# Tuning a nanobody against shikimate kinase

The target, shikimate kinase from Bombilactobacillus: MMDIVLTGFMGSGKTTIGPLLAQELRLPFFDLDVQIVQLTGCSIVELFEDGENYFRQKEQEVLQKVIKQPGVLALGGGTPTRPSNRELLRHSGAQIILLEAQIQTIWQRLQQTQVQRPLVQTKDQLVALKKQRQKNYQQVANLCVQTDNYTPQQVVKQIAEQVLILRGSENYRN

The starting nanobody: QVQLVESGGGLVQAGGSLRLSCAASGSFPEFALRGWYRQAPGKQRELVAAIDKGGRTNYADSVKGRFTLSRDNAKNTVYLQMNSLKPEDTAVYYCNVMSIDNYWGQGTQVTVSS

Co-folded model of the target and the binder:
């Protein structure tokens, strides 16, 4: 079963923090969007052409398979919006970590990447979408780490420390 | 800013019980890991217990079965129920909100007389 799940809004740092955390803990890394593309043969944009509900159904099918693997899994920003995904995550036994960032930080990060997002074209749309999703993140997360004004290495170290504190040295080695 | 207010310490006979509480106020990372540490005279600070938002806990071996950590998320408060207290439990107990910057309470004295 998955050891650690990273959740959070787009631009919160899941795809930066995830691989570094996996390396620190000597675990495999999985990106759910990459897994969706690999298993369906379609890009995320292509899947959204058949509607968001269609995409979320494919996302759920892929999540059900990937969550059974050991490792660190980074979710998509919208993954927890589906109730069946929230239930699956809550019953997985994984440590679910919410990466938080202030909306201004997220907007700046998204502008630097120039990645096209199906649901967000403006800052106002970003603010609205984040407000809409915040409760979904809170319903699944066990822990939260603020990423603003910290290096990726500082964030990874903090997450690793919290995970080890909760598992204990005996549980970690067994 | 984050403020942590500890209460519930004091003097107790060996075998007795105390309940510590730590109320958090201000702006801090939502669902941060909460815990208790203690520092006895001449010793390094050590973890006593930690709890996440969902109630997953871990305890130091020296307190397992005697101490219970719980949280009330609506009140932003964590509680440490300390039973079967021993003189070796005598220390200043600090509550913690774990983040990169870490937030600590002022400490509350627990003294267990033999």
């Amino acid at each position: 079963m998955m050891d650690i799940v990273l959740t959070g809004f787009m631009g919160s740092g899941k795809t930066t923090i995830g691989p570094l955390l996996a390396q620190e803990l000597r675990l495999p890394f999985f990106d759910l969007d990459v897994q969706i593309v690999q298993l369906t043969g379609c890009s995320i944009v292509e899947l959204f052409e058949d509607g968001e509900n269609y995409f979320r159904q494919k996302e759920q099918e892929v999540l059900q398979k990937v969550i059974k693997q050991p490792g660190v899994l980074a979710l998509g920003g919208g993954t927890p919006t589906r109730p069946s995904n929230r239930e699956l995550l809550r019953h997985s036994g994984a440590q679910i970590i919410l990466l938080e960032a202030q909306i201004q930080t997220i907007w700046q990060r998204l502008q630097q990447t120039q990645v096209q997002r199906p649901l967000v074209q403006t800052k106002d749309q970003l603010v609205a979408l984040k407000k809409q999703r915040q409760k979904n993140y809170q319903q699944v997360a066990n822990l939260c780490v603020q990423t603003d004004n910290y290096t990726p290495q500082q964030v990874v170290k903090q997450i690793a420390e919290q995970v080890l504190i909760l598992r204990g040295s005996e549980n970690y080695r067994n | 800013q984050v403020q942590l207010v500890e209460s519930g310490g004091g003097l107790v006979q060996a075998g007795g019980s105390l309940r510590l509480s730590c109320a958090a106020s201000g702006s801090f990372p939502e669902f941060a890991l909460r815990g208790w540490y203690r520092q006895a005279p001449g010793k390094q600070r050590e973890l006593v217990a930690a709890i996440d938002k969902g109630g997953r806990t871990n305890y130091a071996d020296s307190v397992k079965g005697r101490f219970t950590l719980s949280r009330d998320n609506a009140k932003n408060t964590v509680y440490l129920q300390m039973n079967s207290l021993k003189p070796e439990d005598t220390a200043v107990y600090y509550c913690n909100v774990m983040s990169i910057d870490n937030y600590w309470g002022q400490g509350t004295q627990v003294t267990v007389s033999s």

The site combines the target's C-terminal helix (Q154 to R167), a strand carrying L143 and C144, and neighbours such as Q95, Q138 and Y150. Numbering is sequential along each chain, rather than by an antibody scheme, and every substitution is in the nanobody. All structures and shifts in binding here are computed, with no measurement to confirm them.

## A50S

Problem: What does a hydroxyl do at position 50 in CDR2?

Solution: Predicted affinity falls sharply. A50 only grazes target I165 and L166, and the mutant cannot be placed reliably. A polar group may be costly beside these hydrophobic residues.

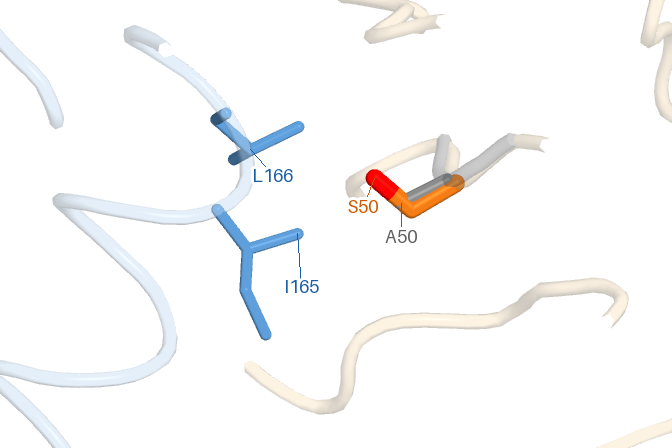
A50S laid onto the earlier pose near I165 and L166, with the old side chain gray, the new one orange and target residues blue. In every panel, a dashed line is a polar contact in that particular model; the text goes by what most predictions agree on, which may be fewer bonds.

## F31N

Problem: Can asparagine stand in for this CDR1 aromatic?

Solution: Predicted affinity holds level, so F31 stays. Both residues touch target L143 and C144 and form a backbone hydrogen bond with C144. N31 also bonds to the backbone of Q138 and A141, perhaps offsetting the lost ring.

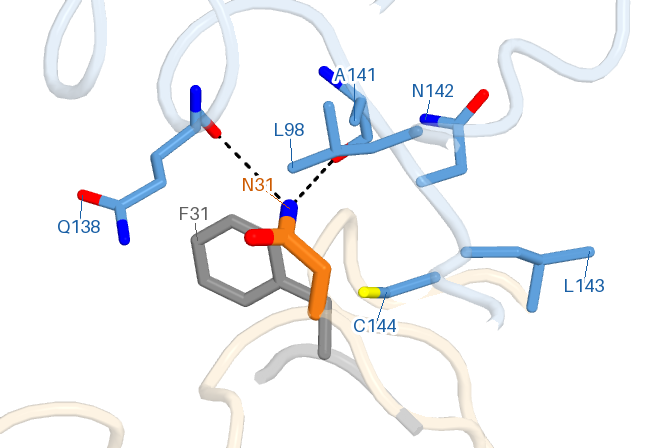
F31N beside target Q138, A141, L143 and C144.

## D52T

Problem: How does threonine fare at CDR2 position 52?

Solution: It brings a steep fall in predicted affinity. D52 hydrogen-bonds to target Q95 and rests against N142, L143 and L166, whereas the mutant has no dependable pose. Branched, neutral threonine may be unable to copy that arrangement.

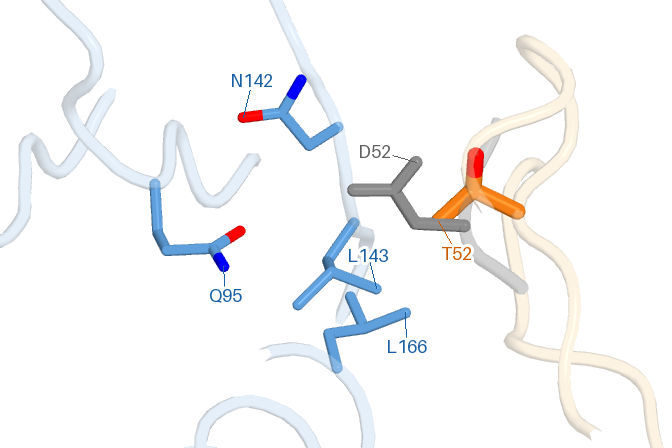
D52T with target Q95, N142, L143 and L166.

## M98Y

Problem: What follows from putting tyrosine into CDR3?

Solution: Predicted affinity rises, making this the running best. Y98 keeps methionine's contacts with target Q162 and I165 and adds a hydrogen bond to E161. That plausibly helps outweigh the bonds lost from binder F31 to target C144 and binder D101 to target Y150.

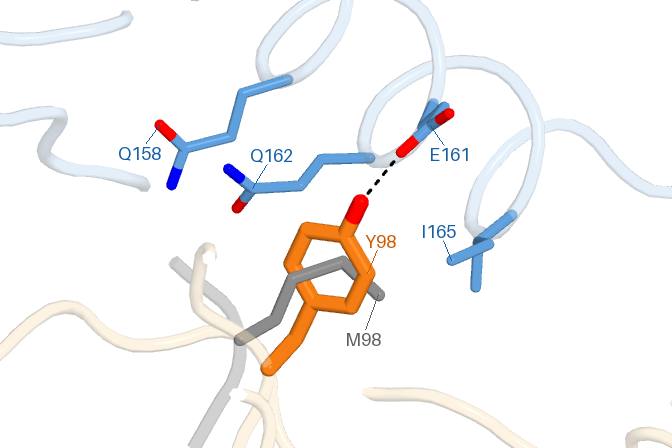
M98Y facing target E161, Q162 and I165.

## P29F

Problem: What if this CDR1 proline becomes phenylalanine?

Solution: Predicted affinity rises, and F29 is carried forward. Neither residue touches the target consistently, but binder F31 regains its backbone bond to target C144. The benefit may come indirectly, through loop shape.

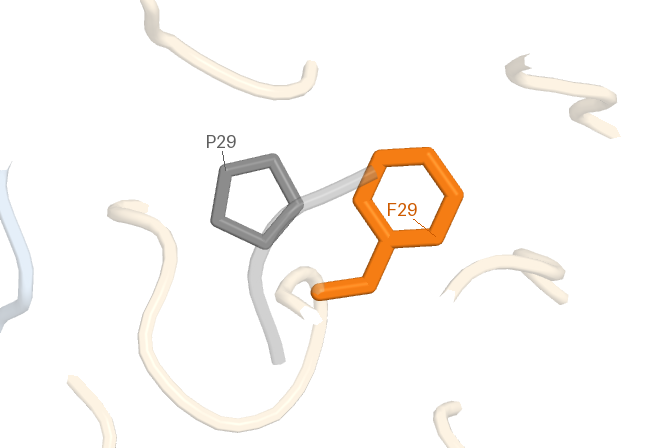
P29F, with no target residue close enough to draw.

## D52E and K53I

Problem: How do these neighbouring CDR2 substitutions fare together?

Solution: Predicted affinity falls a long way. With no trustworthy pose, neither D52's bond to target Q95 nor K53's backbone bond to N142 can be traced. A longer acid or a branched neighbour could disturb the fit, and the pair cannot be separated.

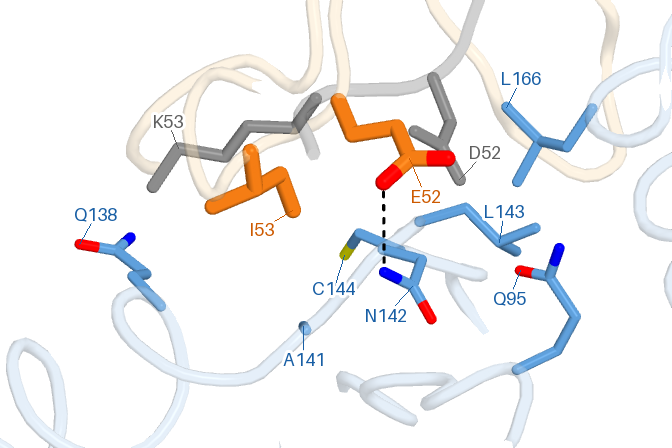
D52E and K53I near target Q95, N142, L143 and L166.

## T57M

Problem: Does a longer side chain matter at CDR2 position 57?

Solution: Predicted affinity is essentially unchanged, and T57 remains. Either residue merely brushes target L166, so the extra length seems to find nothing to grip.

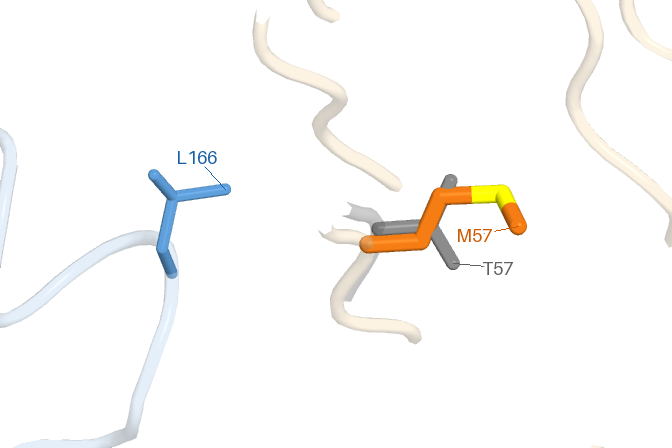
T57M beside target L166.

## Y98P

Problem: What does proline do at this CDR3 position?

Solution: Predicted affinity falls. Y98 lies against target Q158, Q162 and I165 and bonds to E161, while P98 keeps only I165. Proline lacks both the reach and the polar tip, which probably explains the loss.

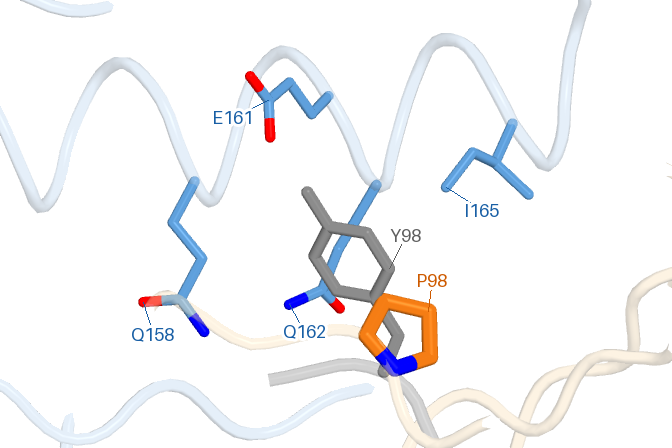
Y98P with target Q158, E161, Q162 and I165.

## Y98F

Problem: What happens when only the hydroxyl is removed?

Solution: Here too predicted affinity falls, so Y98 stays. F98 still meets target Q162 and I165 but loses the E161 bond and the Q158 contact. The hydroxyl appears to supply something the ring alone cannot.

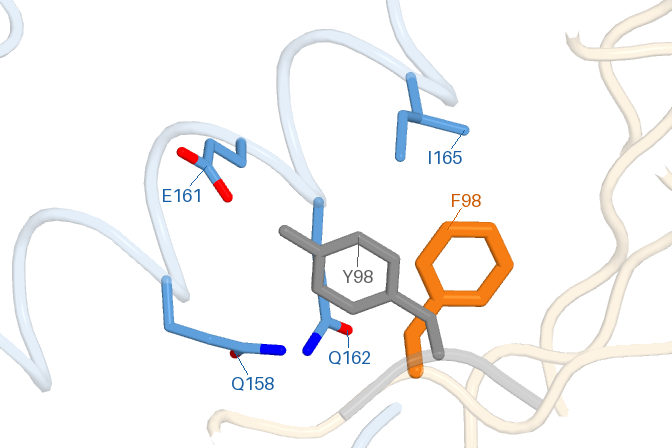
Y98F against target Q158, E161, Q162 and I165.

## K53L and D101E

Problem: What comes of pairing these CDR2 and CDR3 substitutions?

Solution: Predicted affinity rises, and both join the running best. L53 preserves the backbone bond to target N142, and E101, like D101, just skims Y150. Meanwhile binder F29 settles against target L98, Q138 and C144, as binder F31 loses Q138, A141 and its C144 bond. The direct contacts do not explain the gain, and neither substitution can claim it alone.

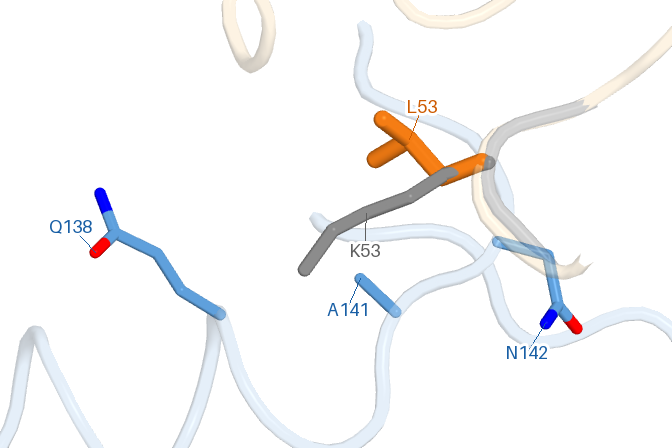
K53L near target Q138, A141 and N142.

## L53H

Problem: How does histidine compare with leucine in CDR2?

Solution: There is no clear shift in predicted affinity, and L53 is kept. H53 makes the same backbone bond with target N142, an interaction that needs no particular side-chain group. Binder F31 recovers its contacts while F29 gives up its own, apparently an even trade.

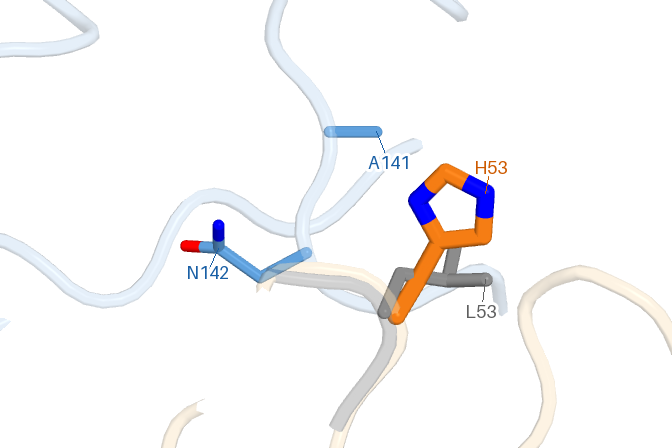
L53H beside target A141 and N142.

## A32S

Problem: What does a hydroxyl do at position 32 in CDR1?

Solution: Predicted affinity rises, giving a new running best. A32 touches target L143, while S32 also reaches C144 and hydrogen-bonds to its backbone. Binder Y98 gains a backbone bond to target Q162 as well. This hydroxyl finds a partner, which may be why it fares differently from A50S.

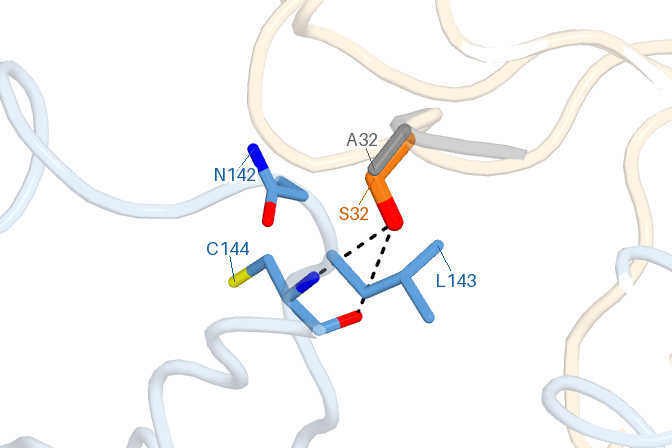
A32S along target N142, L143 and C144.

## F29P

Problem: What if the original CDR1 proline returns?

Solution: Predicted affinity falls, so F29 stays. Its ring now lies against target L98, Q138, A141 and C144, whereas proline scarcely reaches Q146. Binder Y98 also loses its bond to target Q162. In this background, the ring seems to contribute directly.

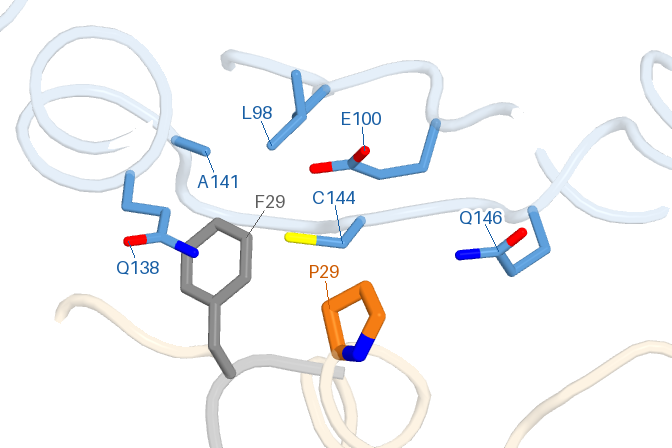
F29P among target L98, Q138, A141, C144 and Q146.

## R34M and Y98N

Problem: How does this combination in CDR1 and CDR3 fare?

Solution: Predicted affinity rises, and both substitutions are carried forward. Position 34 has no consistent target contact before or after. N98 gives up tyrosine's packing and E161 bond, but hydrogen-bonds to target Q158 and retains the backbone bond to Q162. An amide may suit this glutamine-rich face, though M34 could be contributing indirectly.

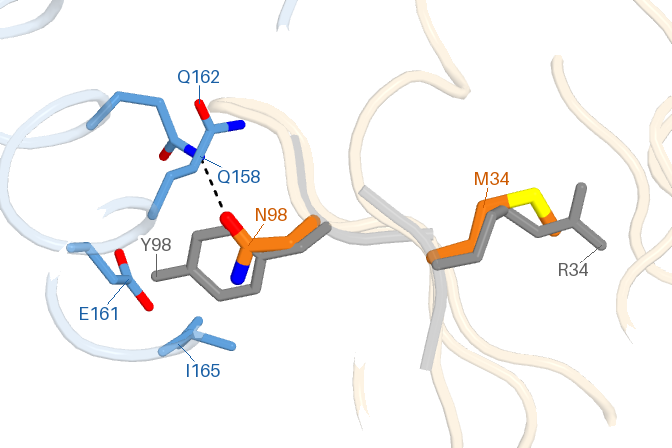
R34M and Y98N, shown with target Q158, E161, Q162 and I165.

## F29Y

Problem: Does adding a hydroxyl to the CDR1 ring matter?

Solution: Predicted affinity stays about level, and F29 remains. Y29 keeps the contacts with target L98 and C144 and hydrogen-bonds to Q134 and Q138. These bonds may only repay the cost of taking polar groups out of water.

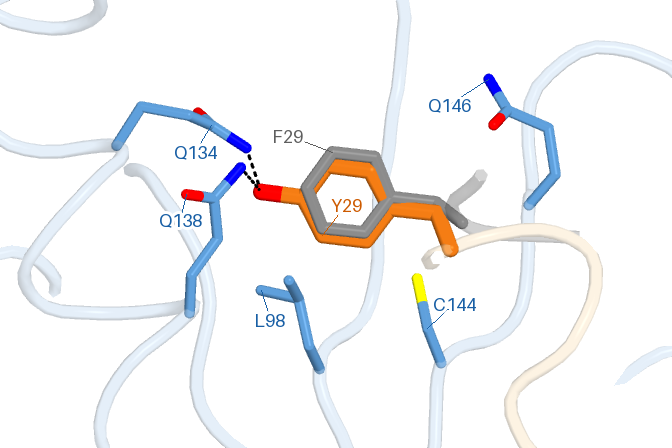
F29Y with target L98, Q134, Q138 and C144.

## D52Q

Problem: What does a longer, neutral amide do at CDR2 position 52?

Solution: Predicted affinity falls. Q52 still bonds to target Q95 but loses L143, and binder R56 loses its own bond to Q95. Aspartate's short reach and charge may help organize this corner, consistent with the other replacements tried here.

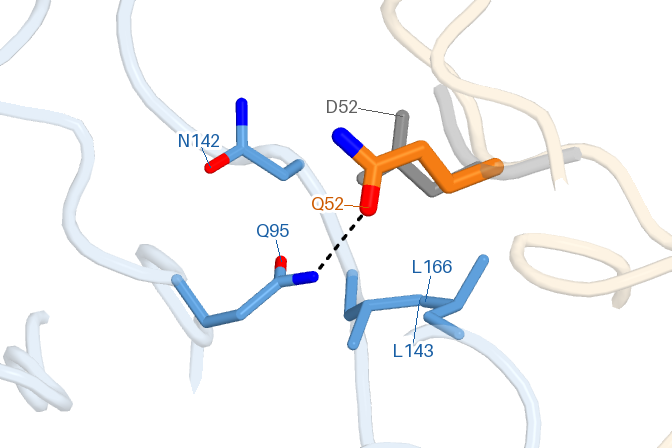
D52Q near target Q95, N142, L143 and L166.

## N98G and I100T

Problem: How does CDR3 respond to two smaller side chains?

Solution: Predicted affinity falls steeply. G98 loses the bonds to target Q158 and Q162. T100 keeps Y150 and bonds to the Q146 backbone, but loses isoleucine's contact with Q158. Binder S99 picks up backbone bonds to Q158 and Q162, apparently too little compensation. Either substitution could be responsible.

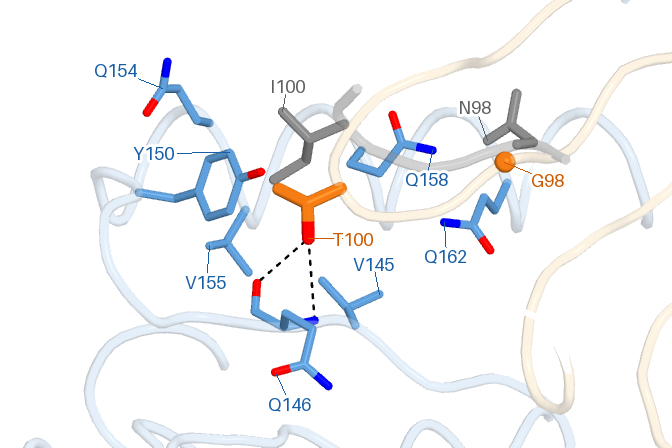
N98G and I100T with target Q146, Y150, Q158 and Q162.

## The resulting design

The overall best is the R34M and Y98N mutant: QVQLVESGGGLVQAGGSLRLSCAASGSFFEFSLMGWYRQAPGKQRELVAAIDLGGRTNYADSVKGRFTLSRDNAKNTVYLQMNSLKPEDTAVYYCNVNSIENYWGQGTQVTVSS

Relative to the start, it carries P29F, A32S, R34M, K53L, M98N and D101E. Its predicted affinity is far higher, and its interface is modelled with confidence.

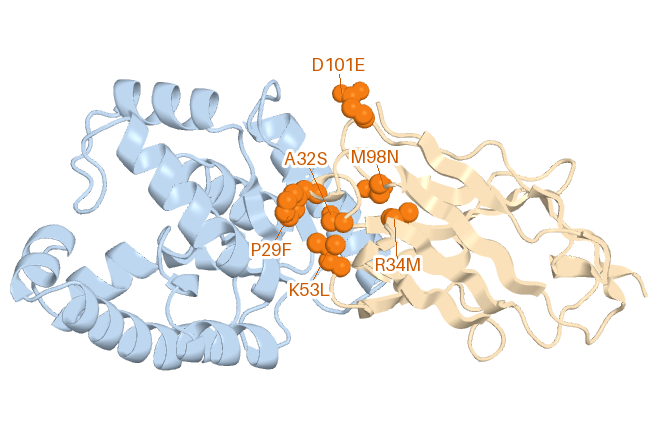
The final complex, with the target pale blue, the binder pale orange and substituted side chains as orange spheres.

## What this target wants

In CDR1, the predictions favor an aromatic at 29 against target L98 and C144, and a small hydroxyl at 32 for the C144 backbone. Binder L33, never varied, covers the hydrophobic patch of target L143, I165 and L166.

In CDR2, they favor alanine at 50 and aspartate at 52, which joins binder R56 in bonding to target Q95. Position 53 holds target N142 through its backbone and accepts leucine or histidine. Binder N58, also unvaried, bonds to the target's I165 backbone.

In CDR3, they favor a side chain at 98 that can hydrogen-bond to the C-terminal helix: tyrosine to target E161, or asparagine, tested alongside M34, to Q158. Binder I100 and E101 meet target Y150 in the final model.

The predictions argue against serine at 50, replacing D52, proline at 29 or 98, phenylalanine in place of Y98, and shrinking 98 and 100 together. Extra hydrogen bonds alone, as in F31N and F29Y, do not guarantee a rise in predicted affinity.